# Designing a nanobody against a DUF1934 protein

The target is a DUF1934 family protein from Carnobacteriaceae, possibly a single domain of it.

Target sequence: MRKVKINFISTIKQENVLKVKKEYIGHLIEKNHCYYLRYKDAEYGKVTVKYDKVTHTITCLWENHHVKRMVFSMEYVTEMLYQLPQSHLLLDVHTMMLNVDIFEDLLKKIVFAYQLKEKDDIFGEYTIQYDIRPC

Starting nanobody: QVQLQESGGGLVQAGGSLRLSCAASGNKSARKFLGWYRQAPGKEREFVAAITYRGDTSYADSVKGRFTISRDNAKNTVYLQMNSLKPEDTAVYYCASLLQGYWGQGTQVTVSS

The two are predicted to dock like this:
Amino acid sequence: MRKVKINFISTIKQENVLKVKKEYIGHLIEKNHCYYLRYKDAEYGKVTVKYDKVTHTITCLWENHHVKRMVFSMEYVTEMLYQLPQSHLLLDVHTMMLNVDIFEDLLKKIVFAYQLKEKDDIFGEYTIQYDIRPC
Amino acid sequence: QVQLQESGGGLVQAGGSLRLSCAASGNKSARKFLGWYRQAPGKEREFVAAITYRGDTSYADSVKGRFTISRDNAKNTVYLQMNSLKPEDTAVYYCASLLQGYWGQGTQVTVSS
Repeated sequence: MRKVKINFISTIKQENVLKVKKEYIGHLIEKNHCYYLRYKDAEYGKVTVKYDKVTHTITCLWENHHVKRMVFSMEYVTEMLYQLPQSHLLLDVHTMMLNVDIFEDLLKKIVFAYQLKEKDDIFGEYTIQYDIRPC
Repeated sequence: QVQLQESGGGLVQAGGSLRLSCAASGNKSARKFLGWYRQAPGKEREFVAAITYRGDTSYADSVKGRFTISRDNAKNTVYLQMNSLKPEDTAVYYCASLLQGYWGQGTQVTVSS
């Protein structure tokens, strides 16, 4: 477990680009061919970002969100469950890009882009970037 | 860029009806999953209703059977028909673009006894 500084950038791709930038102090854990980035967000609570080196997948978990879990893979379409009090919305997650930078066994950067879809209907387009450094 | 403009709030007697409108403009994706939240004085904002582009709906238990969410995709407008209004429904009602996390400025609904 290593203490890290995390720069987070979320880009919502619409006709005009909207960026959300946040900084966190968190922890980086390497175990069983996976990196785990863990931090707390004021709105979403505990957040875990897992990178699996074997499958080349990102898994995101949020404690306090309508979406508890997302998986990003260049190999297959995954599903996102958006939870509401008495209902849910199920959308397909199409990962368009997934790049991970590891230097000397240290996770340095994650960048992925995805679309949320139902059949041919696009519900959102996003690019997520994490820059990670020891602190 | 998403803009959400609520209208149709006002003062109504208990048992009465109001229809709220939300005109949505900007990015096509931002208009696909819209909903209504409300916030009464001194309380946390709470979910009221949501509707997808295809018309699938979801409601909070407190409004089921009394409120109906609908949409007109040609006008990019979402409606909240509120029937059998109670004093407990008094709140500021906000339109929201749920997947993008955008909120309008809100419209006041006041239900008198």

The site lies mostly on target strands, which present hydrophobic Tyr82, Leu84, Leu89 and Phe123 alongside acidic Glu118, Asp121 and Glu125. Loops add Gln14, Glu15 and Gln86. Numbering is sequential along each chain, not by an antibody scheme, and every mutation is in the nanobody.

All structures and outcomes here are a model's predictions, plausible but untested by experiment. Each design is compared with the running best, initially the starting nanobody.

## CDR1 and CDR3 along the strands

What happens with Ala30 to Lys in CDR1 and Leu99 to Tyr in CDR3? Ala30 grazes the target's Gln14, while Leu99 rests against its Tyr82 and Phe123 and makes a backbone hydrogen bond to its Tyr126.

Result: The design underperforms in silico, and the model cannot place it reliably. Tyrosine may fit poorly among the target's rings, though the lysine could also be responsible.

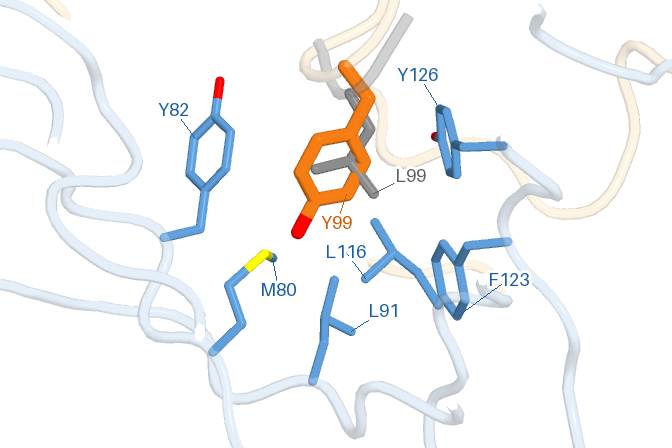
Leu99 to Tyr near the target's Tyr82, Phe123 and Tyr126, with the old side chain gray, the new one orange and target residues blue. Dashes in these pictures mark polar contacts in a single prediction; the text follows the consensus of the predictions, so the two can differ.

How does CDR1 take Asn27 to Ser and Ser29 to Thr? Asn27 touches the target's Gln14; Ser29 touches its Phe123 and hydrogen-bonds to its Ile122 backbone.

Result: Predicted binding is about the same, so neither mutation is kept. The pose shifts, with Ser27 hydrogen-bonding to the target's Glu15 and Thr29 to its Gln14. The binder's Thr52 gains contacts while its Lys32 loses a salt bridge, so gains and losses may cancel.

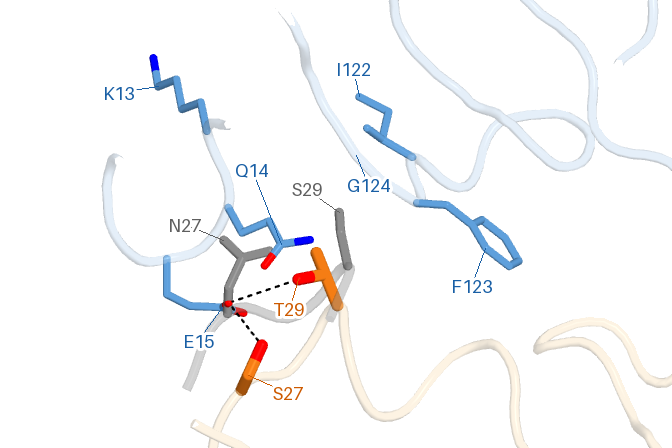
Ser29 to Thr and Asn27 to Ser beside the target's Gln14, Glu15 and Phe123.

What about Phe33 to Pro in CDR1 with Leu99 to Ala? Phe33 covers the target's Tyr82, Leu84 and Leu89, and Leu99 shares Tyr82 with it.

Result: Predicted binding is weaker, with no dependable pose. Both mutations remove hydrophobic bulk, which probably leaves this patch poorly covered.

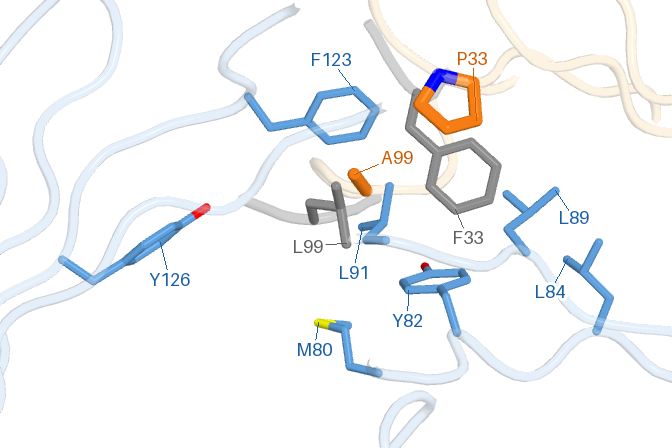
Leu99 to Ala and Phe33 to Pro by the target's Tyr82, Leu89 and Phe123.

## Around Leu84, Leu89 and Phe123

How does CDR2 respond to Ala50 to Ile and Tyr53 to Gly? Ala50 sits against the target's Leu84, and Tyr53 has no lasting contact.

Result: This pair underperforms in silico and leaves the pose uncertain. Isoleucine may crowd Leu84, or glycine may loosen the loop.

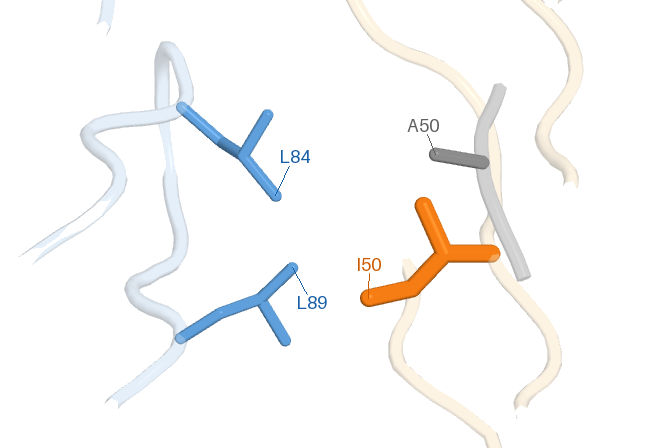
Ala50 to Ile next to the target's Leu84 and Leu89.

What follows from Thr52 to Tyr in CDR2 and Tyr102 to Thr in CDR3? Thr52 brushes the target's Leu89, and Tyr102 lies against its Leu18.

Result: The model finds no convincing placement, and predicted binding weakens. A ring may be too large at 52, or missed at 102.

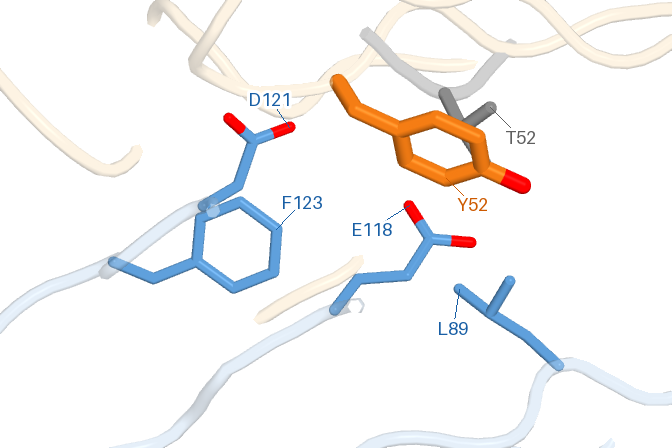
Thr52 to Tyr among the target's Leu89, Glu118 and Phe123.

What if Ser29 to Gly accompanies Ala50 to Leu? Ser29 meets the target's Ile122 backbone and Phe123, while Ala50 meets its Leu84.

Result: The design underperforms in silico, without a settled pose. Glycine offers no side chain for contact, and the two designs enlarging Ala50 suggest limited room there, although neither tests it alone.

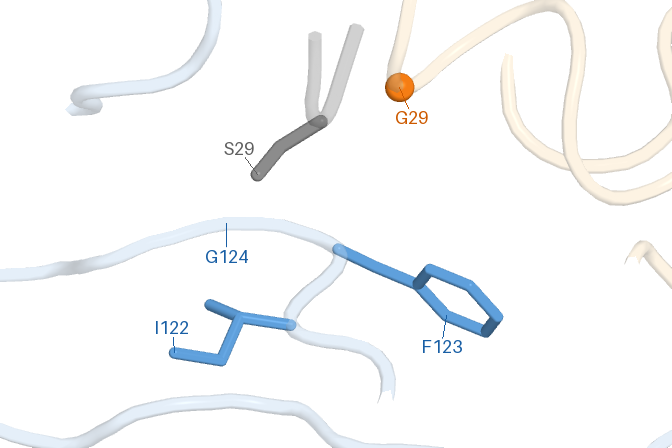
Ser29 to Gly beside the target's Ile122, Phe123 and Gly124.

## Gln14, Leu18 and Tyr82

How do Asn27 to His and, in CDR3, Leu98 to Ile fare? Asn27 contacts the target's Gln14, and Leu98 only skims its Tyr82.

Result: Predicted binding is weaker and the placement unreliable. The old contacts explain little, though isoleucine's branching near the backbone might disturb CDR3.

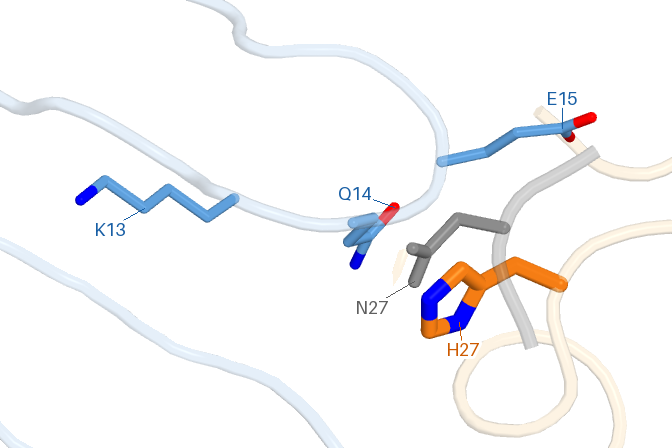
Asn27 to His near the target's Lys13, Gln14 and Glu15.

What comes of Phe33 to Tyr with Leu99 to Asn? Both original side chains lie on the hydrophobic patch around the target's Tyr82.

Result: The combination underperforms in silico and yields no trustworthy pose. Each mutation adds a polar group, which may be costly to bury here.

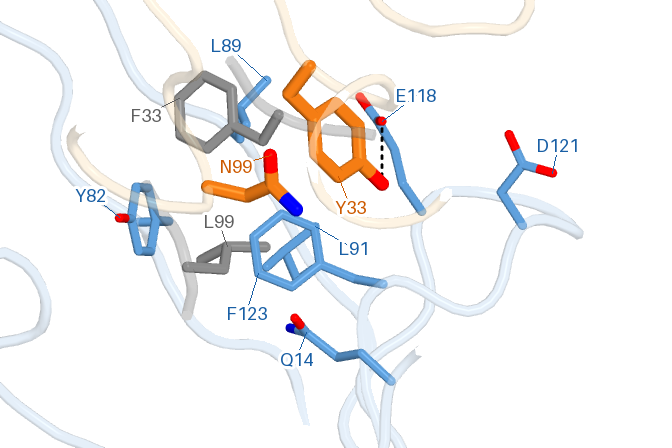
Leu99 to Asn and Phe33 to Tyr near the target's Tyr82, Leu89 and Phe123.

What is the effect of Tyr53 to Leu with Tyr102 to Arg? Tyr53 has no regular partner, while Tyr102 touches the target's Leu18.

Result: Predicted binding weakens, and the pose is unresolved. Both replacements of Tyr102 accompany a decline, hinting that its ring suits Leu18, but the partner mutations could account for that.

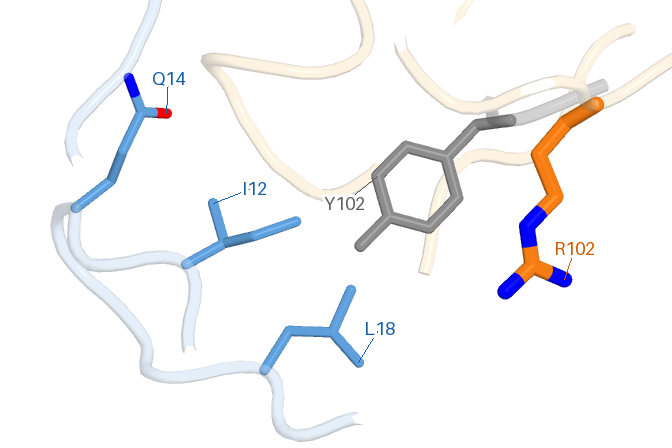
Tyr102 to Arg by the target's Ile12, Gln14 and Leu18.

## The strands at His88 and Glu125

What do Arg31 to Ser in CDR1 and Ser58 to Arg in CDR2 bring? Arg31 makes no consistent contact, and Ser58 touches the target's Leu84.

Result: The design outperforms in silico and becomes the running best, carrying both mutations forward. Arg58 lies along the target's Leu84 and Leu89 and hydrogen-bonds to its His88 backbone, a plausible benefit of a long chain with a polar tip. Ser31 stays out of contact but could act indirectly. The binder's Thr52 gains a hydrogen bond to the target's Glu118, while Ser29 loses its hold and Lys32 its salt bridge.

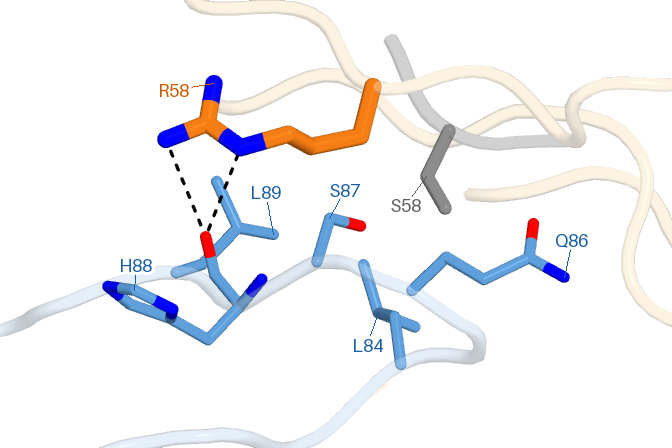
Ser58 to Arg alongside the target's Leu84, His88 and Leu89.

How about Ser29 to Tyr with Leu98 to Met? Ser29 now only grazes the target's Gln14 and Phe123. Leu98 rests on its Tyr82 and bonds to it through the binder's backbone.

Result: Predicted binding is stronger, and the running best takes both mutations. Tyr29 stretches along the target from Ile122 to Glu125, hydrogen-bonding to the latter. Met98 keeps the leucine's contacts, and Leu99 now reaches the target's Leu116. The ring's broad coverage, which glycine and threonine cannot offer, is a likely but unisolated cause.

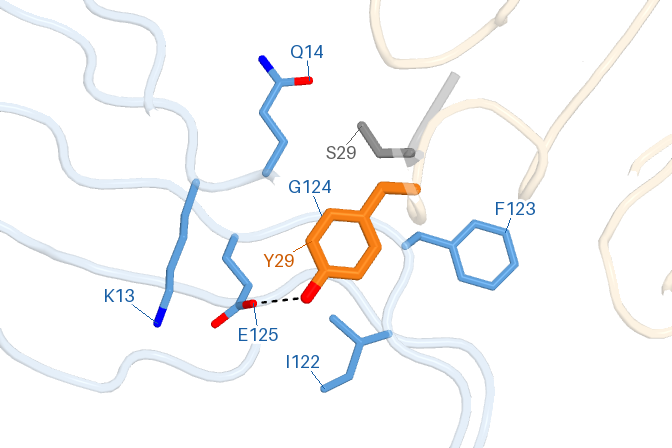
Ser29 to Tyr beside the target's Ile122, Phe123, Gly124 and Glu125.

What happens with Thr52 to Ser and Arg58 to Lys? Thr52 touches the target's Leu89 and Phe123 and hydrogen-bonds to its Glu118. Arg58 contacts its Leu84 and His88 backbone.

Result: Predicted binding is far weaker, so both originals stay. Ser52 keeps the hydrogen bond but loses Leu89, and Leu99 parts from the target's Leu116. Lys58 retains arginine's contacts and adds Ser87 and Leu89. Threonine's methyl may matter, but the contacts do not explain so large a drop.

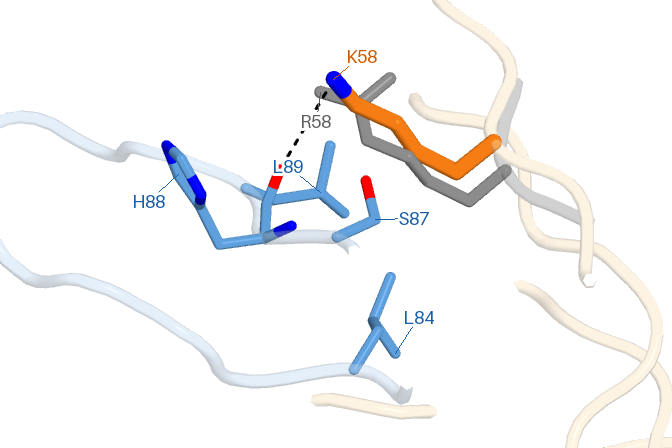
Arg58 to Lys near the target's Leu84, Ser87, His88 and Leu89.

## Asp121 and the hydrophobic patch

Where do Tyr53 to Phe and Leu99 to Ser lead? In the running best, Tyr53 leans on the target's Asp121, and Leu99 nestles among its Tyr82, Leu91, Leu116 and Phe123.

Result: The design underperforms in silico. Phe53 hardly reaches Asp121. Ser99 hydrogen-bonds to the Phe123 backbone and Tyr126 but gives up Tyr82, Leu91 and Leu116, suggesting that polar bonds do not replace hydrophobic filling here.

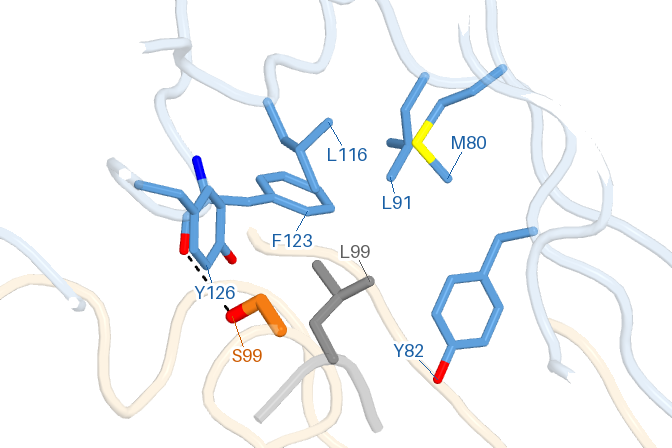
Leu99 to Ser among the target's Tyr82, Leu91, Leu116 and Phe123.

How do Met98 to Glu and Leu99 to Arg play out? Met98 lies against the target's Tyr82, with Leu99 in the adjoining hydrophobic cluster.

Result: This design underperforms by a wide margin in silico, with no credible pose. Burying charges on such a nonpolar surface is probably expensive.

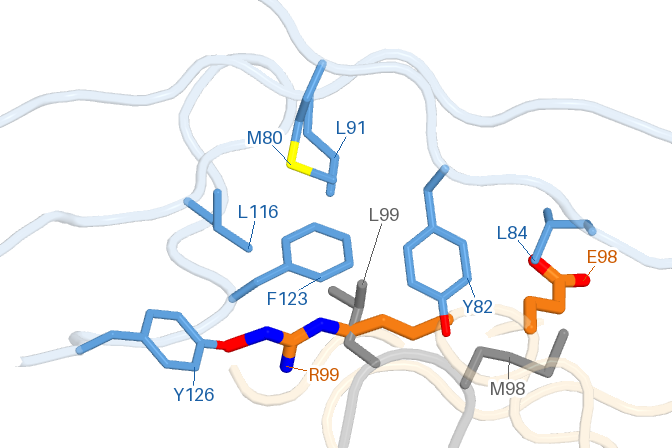
Leu99 to Arg and Met98 to Glu near the target's Tyr82, Leu91 and Phe123.

What about Phe33 to Tyr with Tyr53 to Arg? Phe33 contacts the target's Tyr82, Leu89 and Phe123, and Tyr53 its Asp121.

Result: Predicted binding is much weaker, and the model cannot settle on a placement. Arginine might seem suited to Asp121, yet every design replacing Tyr53 declines. So do both carrying Tyr33, whose hydroxyl may fit poorly; the blame cannot be divided.

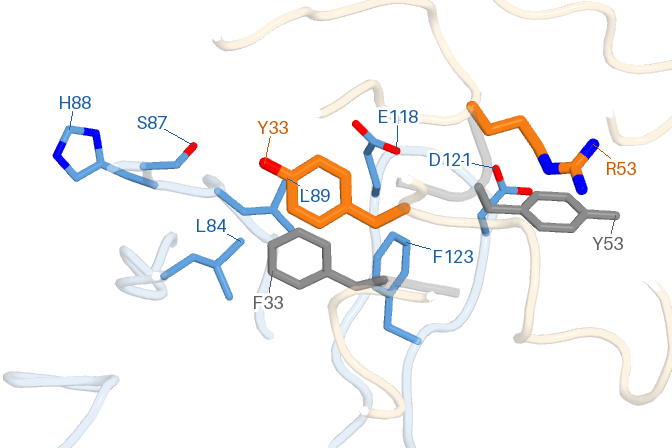
Phe33 to Tyr and Tyr53 to Arg near the target's Leu89, Asp121 and Phe123.

## The whole interface

The overall best combines Ser29 to Tyr, Arg31 to Ser, Ser58 to Arg and Leu98 to Met. Its predicted binding is far stronger than the starting nanobody's, with moderate confidence in the modelled interface.

Final sequence: QVQLQESGGGLVQAGGSLRLSCAASGNKYASKFLGWYRQAPGKEREFVAAITYRGDTRYADSVKGRFTISRDNAKNTVYLQMNSLKPEDTAVYYCASMLQGYWGQGTQVTVSS

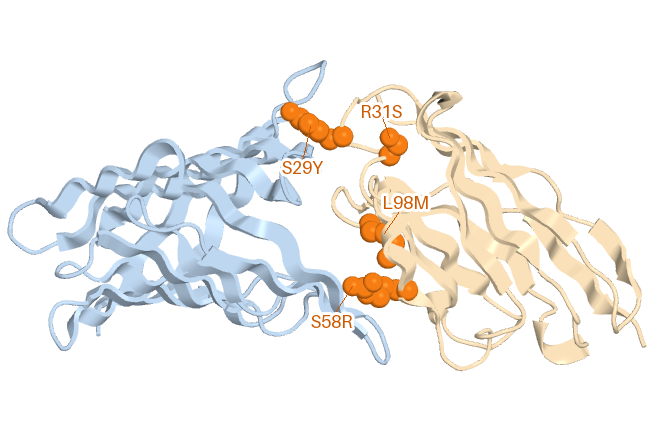
The final complex, with the target pale blue, the binder pale orange and side chains that differ from the start as orange spheres.

The predictions favor a nonpolar center: the binder's Phe33, Met98 and Leu99 over the target's Tyr82, Leu89, Leu91, Leu116 and Phe123, with framework Phe47 against its Leu84 and Pro85.

Around that center, they favor side chains combining surface contact with a polar group. These are Tyr29 reaching the target's Glu125, Thr52 at its Glu118, Tyr53 and the salt-bridging Arg54 at its Asp121, and Arg58 at its His88 backbone.

Because mutations come in pairs, single-position lessons remain inferences. The predictions disfavor replacing Phe33 or Leu99, placing charge at 98, enlarging Ala50, removing Tyr53 or Tyr102, and treating serine and lysine as safe stand-ins for Thr52 and Arg58.